# Edits to a minibinder against a DUF1525 domain-containing protein

The target is a DUF1525 domain-containing protein from a Gammaproteobacteria bacterium.

Target sequence: MSKVFRLVTVGVLLKLIAIESSASEYPELIEVFVNGSPPVIHHPSIEIHSYNVQNLGLTARTLSSQLSNLESVARRQATQRIEQDFESIKLALQAEIELHLLIDRYEIKTFPVSVVDEHLLIYGHIDIDSILTVWRQSSW

Starting binder sequence: EEEEEEEEEEYGRSRSKRTRLGIALPDLDELFEKLEKEMEEKIKKAEDEEEKEALKEQLKEMKKAMKKMTKRLEKEAEEEEEEEEE

Structure prediction before any mutation:
């Protein structure tokens, strides 16, 4: 009889410990959106991605920048830019598309903003210590 | 204290009608089509059904973003043309 009670008691304690240990000390993902050069942030336990919001519209500005006032010449210039710089222009466009998708997905209204674990928006903070401070207060 | 705003007469630019943005729009559309084709090829080559469905969803989202970008740029090109005609 007493051996059975000891086994059950140990099992309950192990489940309680496992429940407490499921609490996370750090978020898994932080995405930072700023107007300008984003900070370079590294953390050993957190995946961090940074985005320059000025890249919205960059592809169109690149293709249309300093084109001739003569339409036929300007059209050839734009075509030539794509042909000569295709890979770099493609990469820039893909990054711009991703930025549009993230802004729409998170319903971002203003910048700067940090998004934690794809659901918590923290406006006005782009440094890791401030982001973590707010995240911990919100997680209670 | 008062500040004067200078108005510029741009009859030459109005006469040429074309904004640099409006001239580049067709090339941007061609670039969008190339990106769509590349994604479609990745979908055809995907062997894992979960990967294929994820790529299809990504393509749908890309098309929505590119459509929004195109509409924004067309509106900007129209606004620039109207300003030049005045």
């Amino acid at each position: 009889m007493s051996k059975v009670f000891r086994l059950v008691t140990v099992g309950v304690l192990l489940k309680l410990i496992a429940i407490e240990s499921s609490a996370s000390e750090y978020p898994e993902l932080i995405e930072v959106f700023v107007n300008g050069s984003p900070p370079v942030i590294h953390h050993p336990s957190i995946e961090i991605h940074s985005y320059n919001v000025q890249n919205l519209g960059l592809t169109a500005r690149t293709l249309s920048s300093q084109l001739s006032n003569l339409e036929s010449v300007a059209r050839r210039q734009a075509t030539q830019r794509i042909e000569q710089d295709f890979e770099s222009i493609k990469l820039a466009l893909q990054a711009e598309i991703e930025l549009h998708l993230l802004i729409d997905r998170y319903e971002i209204k203003t910048f700067p903003v940090s998004v934690v674990d794809e659901h918590l928006l923290i406006y006005g903070h782009i440094d890791i210590d401030s982001i973590l401070t707010v995240w911990r207060q919100s997680s209670w | 204290e008062e500040e004067e705003e200078e108005e510029e007469e741009e009859y030459g630019r109005s006469r040429s009608k074309r904004t640099r943005l409006g001239i580049a729009l067709p090339d941007l559309d061609e670039l969008f089509e190339k990106l769509e084709k590349e994604m479609e090829e990745k979908i055809k080559k995907a062997e894992d059904e979960e990967e294929k469905e994820a790529l299809k969803e990504q393509l749908k989202e890309m098309k929505k973003a590119m459509k929004k970008m195109t509409k924004r740029l067309e509106k900007e090109a129209e606004e620039e043309e109207e300003e030049e005609e005045e």

All structures and effects described here are computed predictions, and none has been confirmed by experiment.

## Design 1: p.Glu38Met/p.Ala65Ile

The p.Glu38Met/p.Ala65Ile design is predicted to bind more weakly than the parent (the best design so far, here the starting sequence) and is dropped. In the parent, binder Glu38 forms a salt bridge with target Lys90, and binder Ala65 rests against target Leu101. Methionine removes the charge and isoleucine adds branched bulk. Either could be responsible, but the edited binder cannot be placed reliably.

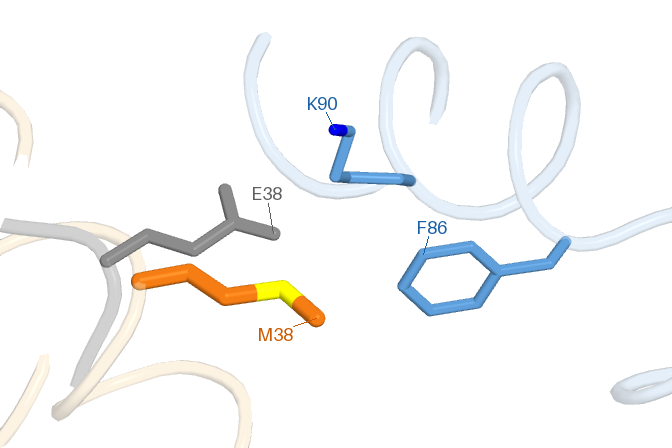
The p.Glu38Met edit overlaid on the parent's pose, with the old side chain gray, the new one orange, and target Phe86 and Lys90 blue. Only one of the repeated predictions is pictured each time, with dashes for its possible hydrogen bonds; the discussion ignores those that don't recur across predictions.

## Design 2: p.Arg20Lys

With p.Arg20Lys, the predicted effect is positive, and this design becomes the parent. Like the arginine, binder Lys20 lies against target Leu67 and hydrogen-bonds to its backbone and to target Asn69, although it no longer reaches target Ser64. Elsewhere, binder Leu21 gains contact with target Ala60, while binder Arg18 loses its packing against target Glu71. The slimmer lysine may fit this target loop more easily while still donating hydrogen bonds.

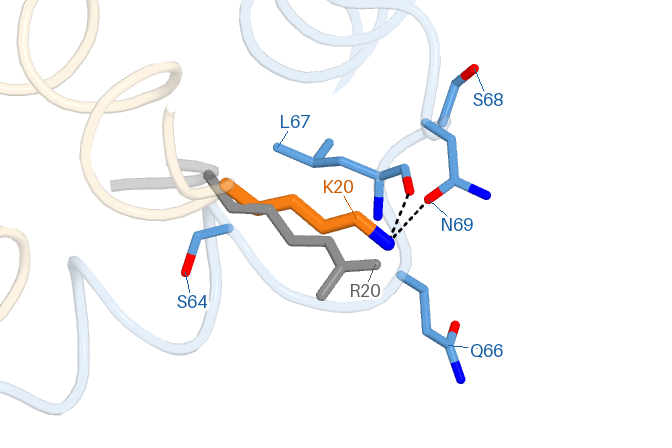
The p.Arg20Lys edit beside target Ser64, Leu67 and Asn69.

## Design 3: p.Met69Thr

The p.Met69Thr design is predicted to bind far more weakly and is discarded. In the parent, binder Met69, on helix 3, nestles among target Glu96, Ile97 and His100. No dependable complex emerges with threonine. Its short, polar, branched side chain probably cannot fill the space that methionine occupies, and it is also less suited to a helix.

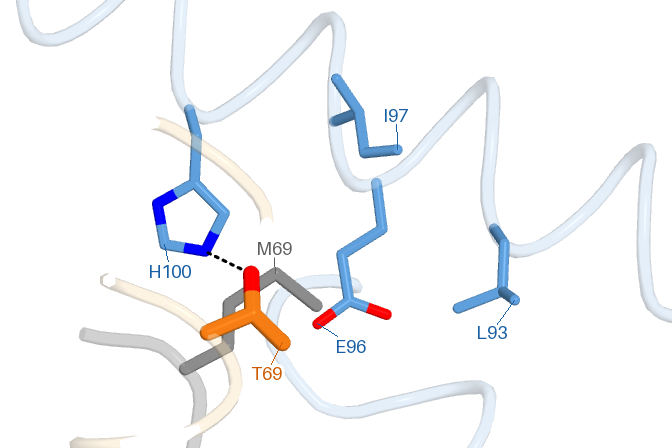
The p.Met69Thr edit among target Leu93, Glu96, Ile97 and His100.

## Design 4: p.Leu28Pro

For p.Leu28Pro, the predicted effect is strongly negative, so the parent stands. Binder Leu28 sits within helix 2 and makes a hydrophobic contact with target Leu93; with proline, the binder's placement becomes uncertain. Proline lacks the backbone amide hydrogen that a helix needs, so it plausibly distorts this contact helix as well as removing the leucine.

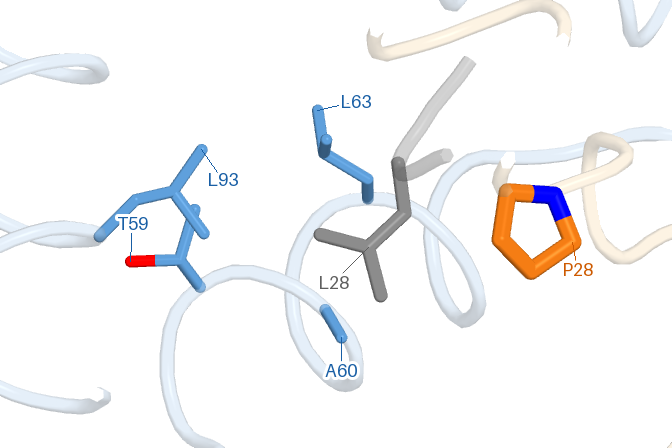
The p.Leu28Pro edit near target Thr59, Ala60, Leu63 and Leu93.

## Design 5: p.Glu4Gln/p.Glu61Arg

The edits p.Glu4Gln/p.Glu61Arg leave predicted binding essentially unchanged and are not kept. In the parent, binder Glu4 and Glu61 form salt bridges with target Arg76 and Arg105, respectively. Binder Gln4 has no persistent partner, and binder Arg61 only grazes target Leu101. These bridges therefore appear dispensable, as ion pairs exposed to water often are.

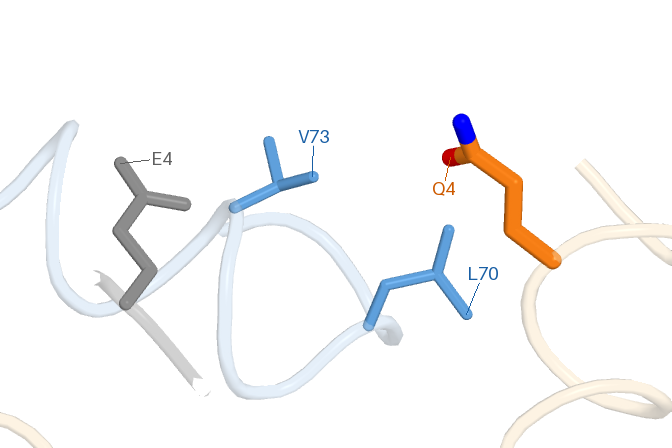
The p.Glu4Gln edit near target Leu70 and Val73, with the parent overlaid on the new pose.

## Design 6: p.Lys64Ile/p.Met69Trp

A binder carrying p.Lys64Ile/p.Met69Trp is predicted to bind far more weakly, and the parent is retained. Binder Lys64 has no lasting target contact, whereas binder Met69 fits against target Glu96, Ile97 and His100. The new complex is too uncertain to assign contacts. A rigid indole may crowd the methionine site, although a contribution from position 64 cannot be excluded.

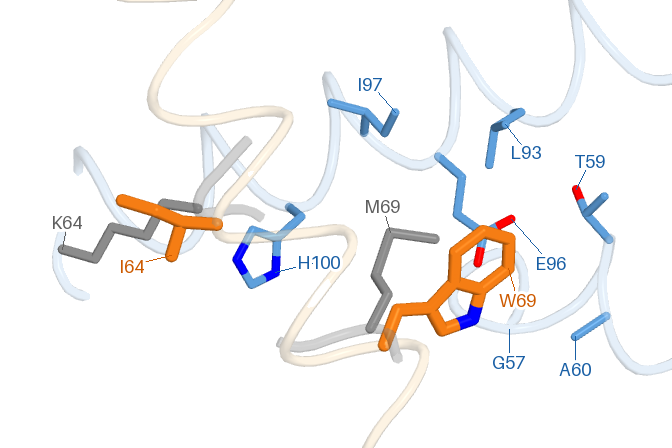
The p.Lys64Ile/p.Met69Trp edits with target Ala60, Glu96, Ile97 and His100.

## Design 7: p.Tyr11Asn/p.Met69Tyr

The predicted effect of p.Tyr11Asn/p.Met69Tyr is strongly negative, and neither edit is kept. Binder Tyr11, on helix 1, does not consistently engage the target, while binder Met69 is again displaced from its site at target Ile97 and His100. No reliable binding arrangement results. Only threonine is tested alone, but all three replacements are consistent with a site that prefers a long, flexible, unbranched side chain.

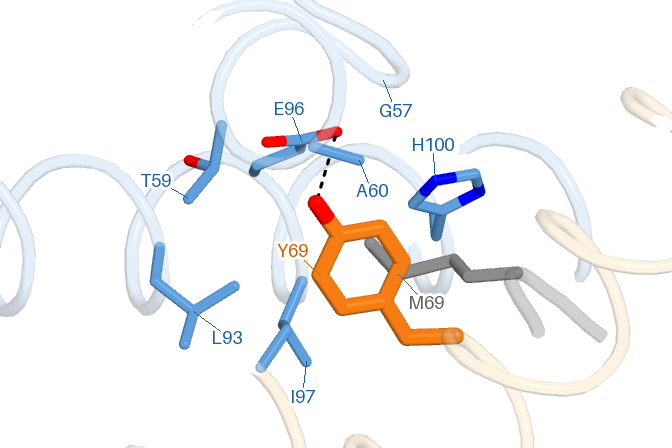
The p.Met69Tyr edit with target Ala60, Glu96, Ile97 and His100.

## Design 8: p.Ile23Leu/p.Glu61Arg

The p.Ile23Leu/p.Glu61Arg design is predicted to bind more weakly and is set aside. Binder Ile23 contacts target Glu71, Ala74 and Arg75, but leucine retains only Glu71. Binder Lys20, Leu21 and Ala24 also lose packing against target Leu67, Ala60 and Leu63, respectively. At binder position 61, the bridge to target Arg105 again gives way to a marginal contact with target Leu101. Because that edit is tolerated in design 5, the altered branching at position 23 is the likelier cause.

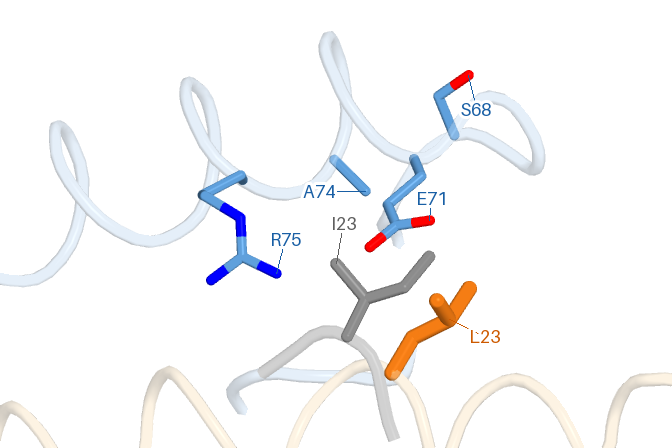
The p.Ile23Leu edit facing target Glu71, Ala74 and Arg75.

## Design 9: p.Leu21Met/p.Arg72Lys

With p.Leu21Met/p.Arg72Lys, the predicted effect is negative, and the parent stays. Binder residue 21 switches from target Ala60 to Ser64. Binder Arg72 brushes target Leu56 and His100, whereas the lysine finds no stable partner. Binder Met69 also loses contact with target Ile97, which may explain the decline, but neither edit can be singled out.

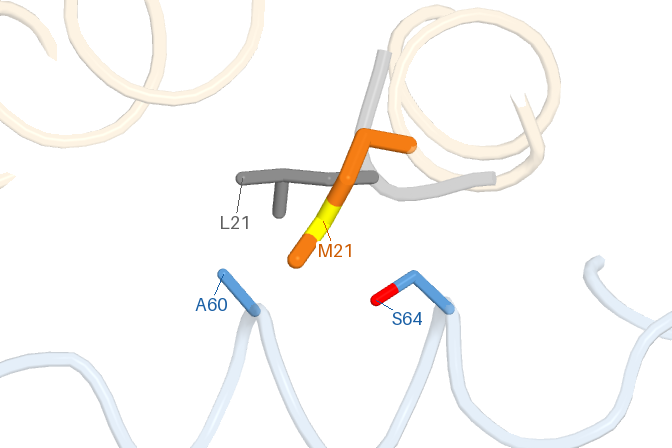
The p.Leu21Met edit next to target Ala60 and Ser64.

## Design 10: p.Leu35Tyr/p.Glu38Asp

The p.Leu35Tyr/p.Glu38Asp design is predicted to bind far more weakly and is not carried forward. In the parent, binder Leu35 lies between target Lys90, Leu93 and Gln94, and binder Glu38 pairs with the same lysine. The edited binder has no well-defined position on the target. Tyrosine may be too bulky for the leucine site, and aspartate, although still acidic, may be too short for the salt bridge.

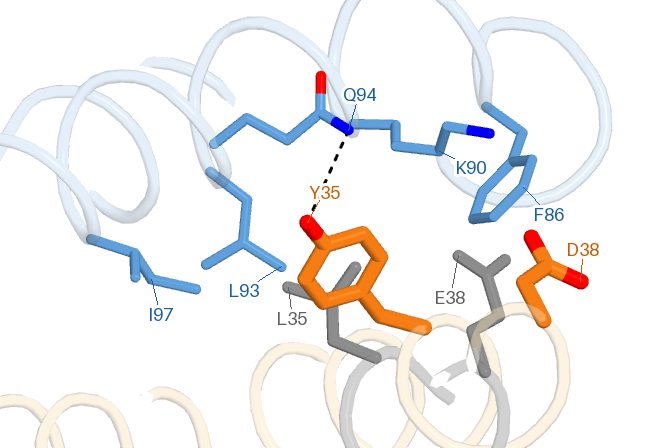
The p.Leu35Tyr/p.Glu38Asp edits opposite target Phe86, Lys90, Leu93 and Gln94.

## Design 11: p.Met62Lys/p.Glu76Arg

The p.Met62Lys/p.Glu76Arg design is predicted to bind far more tightly and becomes the parent. Binder Met62 only skims target Ile97 and Leu101, whereas lysine settles against both, presumably through its hydrocarbon stem. Binder position 76 has no sustained target contact before or after, and binder Leu21 loses contact with target Ala60. The closer packing may help, as may the reduced negative charge of this very acidic binder, but the edits are not tested separately.

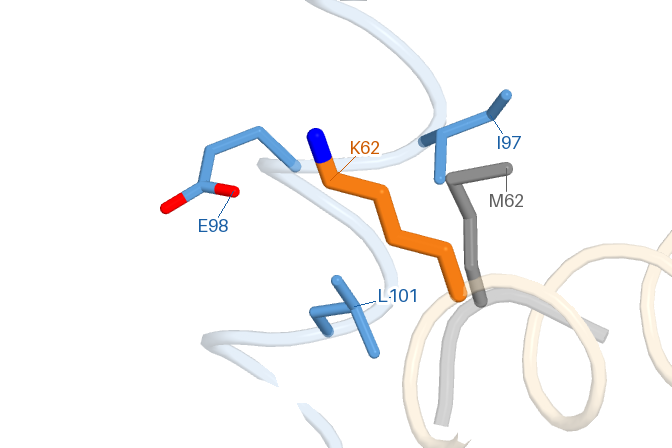
The p.Met62Lys edit beside target Ile97, Glu98 and Leu101.

## Design 12: p.Glu61Ser

For p.Glu61Ser, the predicted effect is neutral, so the parent is unchanged. Binder Glu61 forms a salt bridge with target Arg105, while serine makes only a glancing contact with target Leu101. This single edit supports the inference from design 5 that the bridge contributes little.

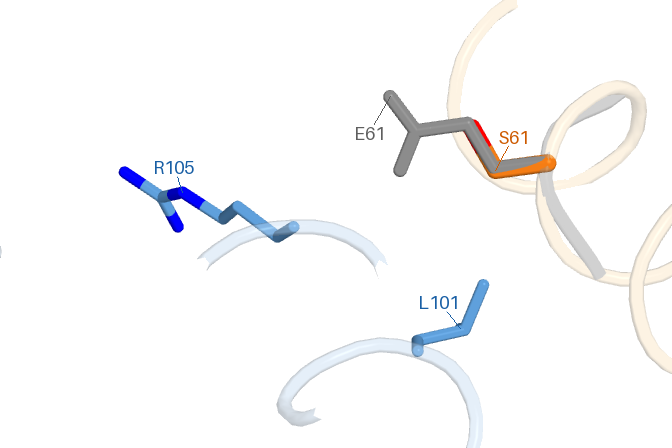
The p.Glu61Ser edit near target Leu101 and Arg105.

## Design 13: p.Ser16His/p.Gln58His

With p.Ser16His/p.Gln58His, the binder is predicted to bind about as tightly as the parent, which is retained. Neither original residue holds a target contact, nor does His16 in the binder's loop. Binder His58 gains a hydrogen bond to target Glu98, which may do little more than replace bonds to water.

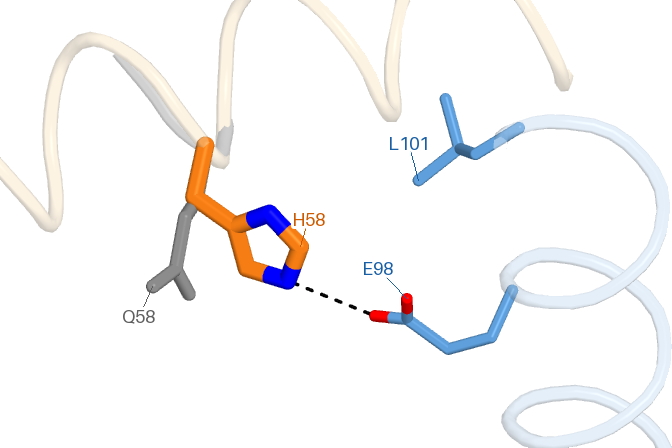
The p.Gln58His edit alongside target Glu98 and Leu101.

## Design 14: p.Arg18Tyr/p.Ala24Tyr

The edits p.Arg18Tyr/p.Ala24Tyr have a strongly negative predicted effect and are dropped. In the current parent, binder Arg18 lies against target Glu71 and forms a salt bridge with it, while binder Ala24 sits close to target Leu63 and Ser64. Neither tyrosine maintains a contact. The binder shifts, and its Lys20 loses packing with target Ser64 and Leu67 and the hydrogen bond to Asn69. Crowding at position 24, the lost charge pair, or both could drive this movement.

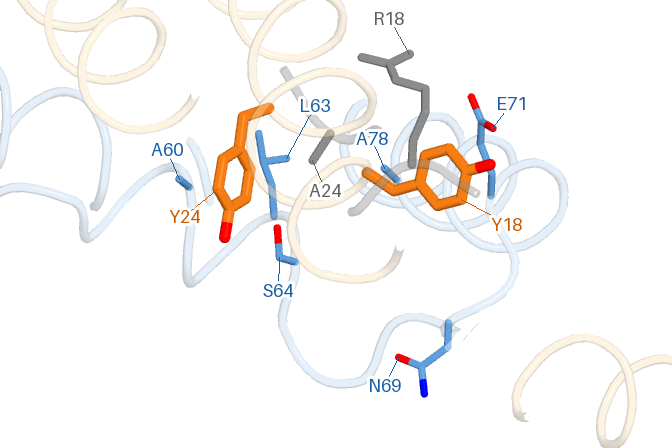
The p.Arg18Tyr/p.Ala24Tyr edits with target Leu63, Ser64, Asn69 and Glu71.

## Design 15: p.Arg18Phe/p.Leu31Gly

The p.Arg18Phe/p.Leu31Gly design is predicted to bind far more weakly, leaving the parent in place. Phenylalanine cannot reproduce the salt bridge from binder Arg18 to target Glu71. Glycine removes the side chain with which binder Leu31 covers target Ile82, Phe86 and Leu93, and may also loosen helix 2. The resulting complex is poorly defined, and the loss cannot be divided between the edits.

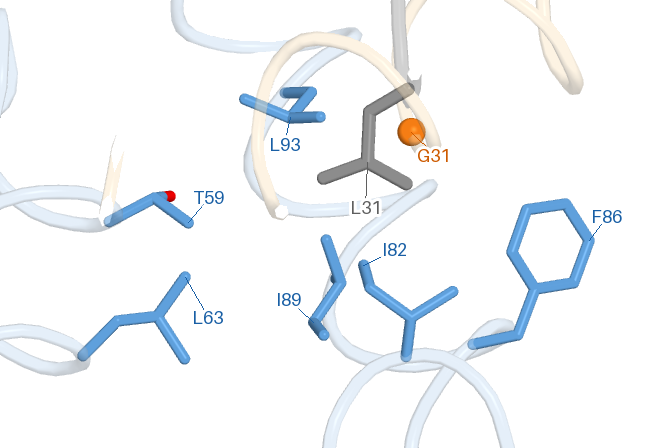
The p.Leu31Gly edit amid target Ile82, Phe86, Ile89 and Leu93.

## Design 16: p.Glu6Asn/p.Asp27Tyr

For p.Glu6Asn/p.Asp27Tyr, the predicted effect is positive, and both edits are kept. Binder Asp27 forms a salt bridge with target Arg75, hydrogen-bonds to Thr79 and contacts Ala78 and Ile82. Tyrosine gives up those polar links but retains target Ala78 and Ile82, lies against Arg75 and hydrogen-bonds to its backbone. Meanwhile, binder Lys20 loses its hydrogen bond to target Asn69, and binder Ile23 loses contact with target Arg75. An aromatic ring plausibly suits this partly hydrophobic patch. Binder position 6 has no regular target contact in either form, although an indirect contribution remains possible.

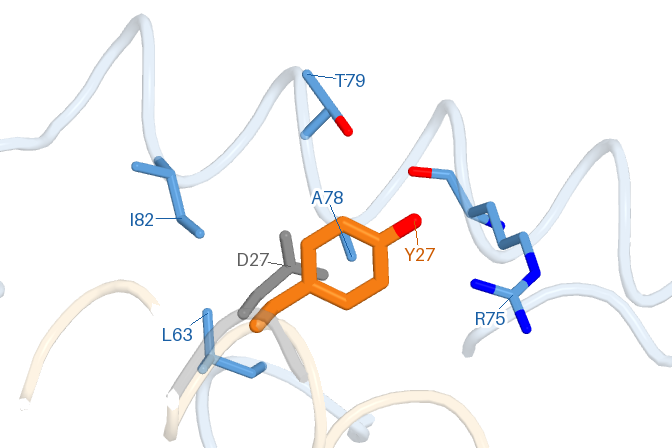
The p.Asp27Tyr edit against target Arg75, Ala78, Thr79 and Ile82.

## Combined edits: p.Glu6Asn/p.Arg20Lys/p.Asp27Tyr/p.Met62Lys/p.Glu76Arg

Design 16, which inherits the edits of designs 2 and 11, is the best overall. It is predicted to bind far more tightly than the starting binder, and its interface is modelled with confidence.

Final binder sequence: EEEEENEEEEYGRSRSKRTKLGIALPYLDELFEKLEKEMEEKIKKAEDEEEKEALKEQLKEKKKAMKKMTKRLEKRAEEEEEEEEE

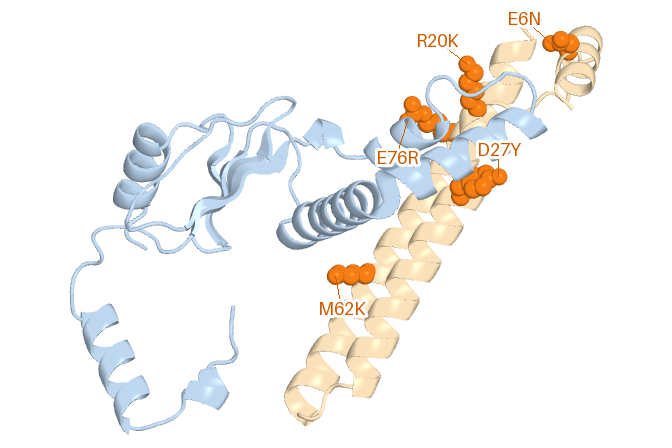
The whole final complex, with the target pale blue, the binder pale orange and the side chains that differ from the start as orange spheres.

The predictions favor a largely hydrophobic face built from binder helices 2 and 3. On helix 2, Leu28, Leu31, Phe32 and Leu35 gather around target Leu93. Earlier in that helix, the favored combination is lysine at 20 against the target's Leu67 loop, isoleucine at 23, a small residue at 24 and tyrosine at 27. On helix 3, it is flexible methionine at 69 against target Glu96, Ile97 and His100, alanine at 65, and lysine at 62 against target Ile97. Among these, only the preferences at 20, 28 and 69 rest on single edits.

The predictions also favor keeping the salt bridges from binder Arg18 to target Glu71 and from binder Glu38 to target Lys90, although both are altered only alongside other edits. The bridge from binder position 61 appears optional, and an added hydrogen bond from position 58 brings no evident gain. They disfavor proline or glycine in the contact face of helix 2, aromatic bulk at binder positions 24 and 35, and either threonine or large rings in place of binder Met69.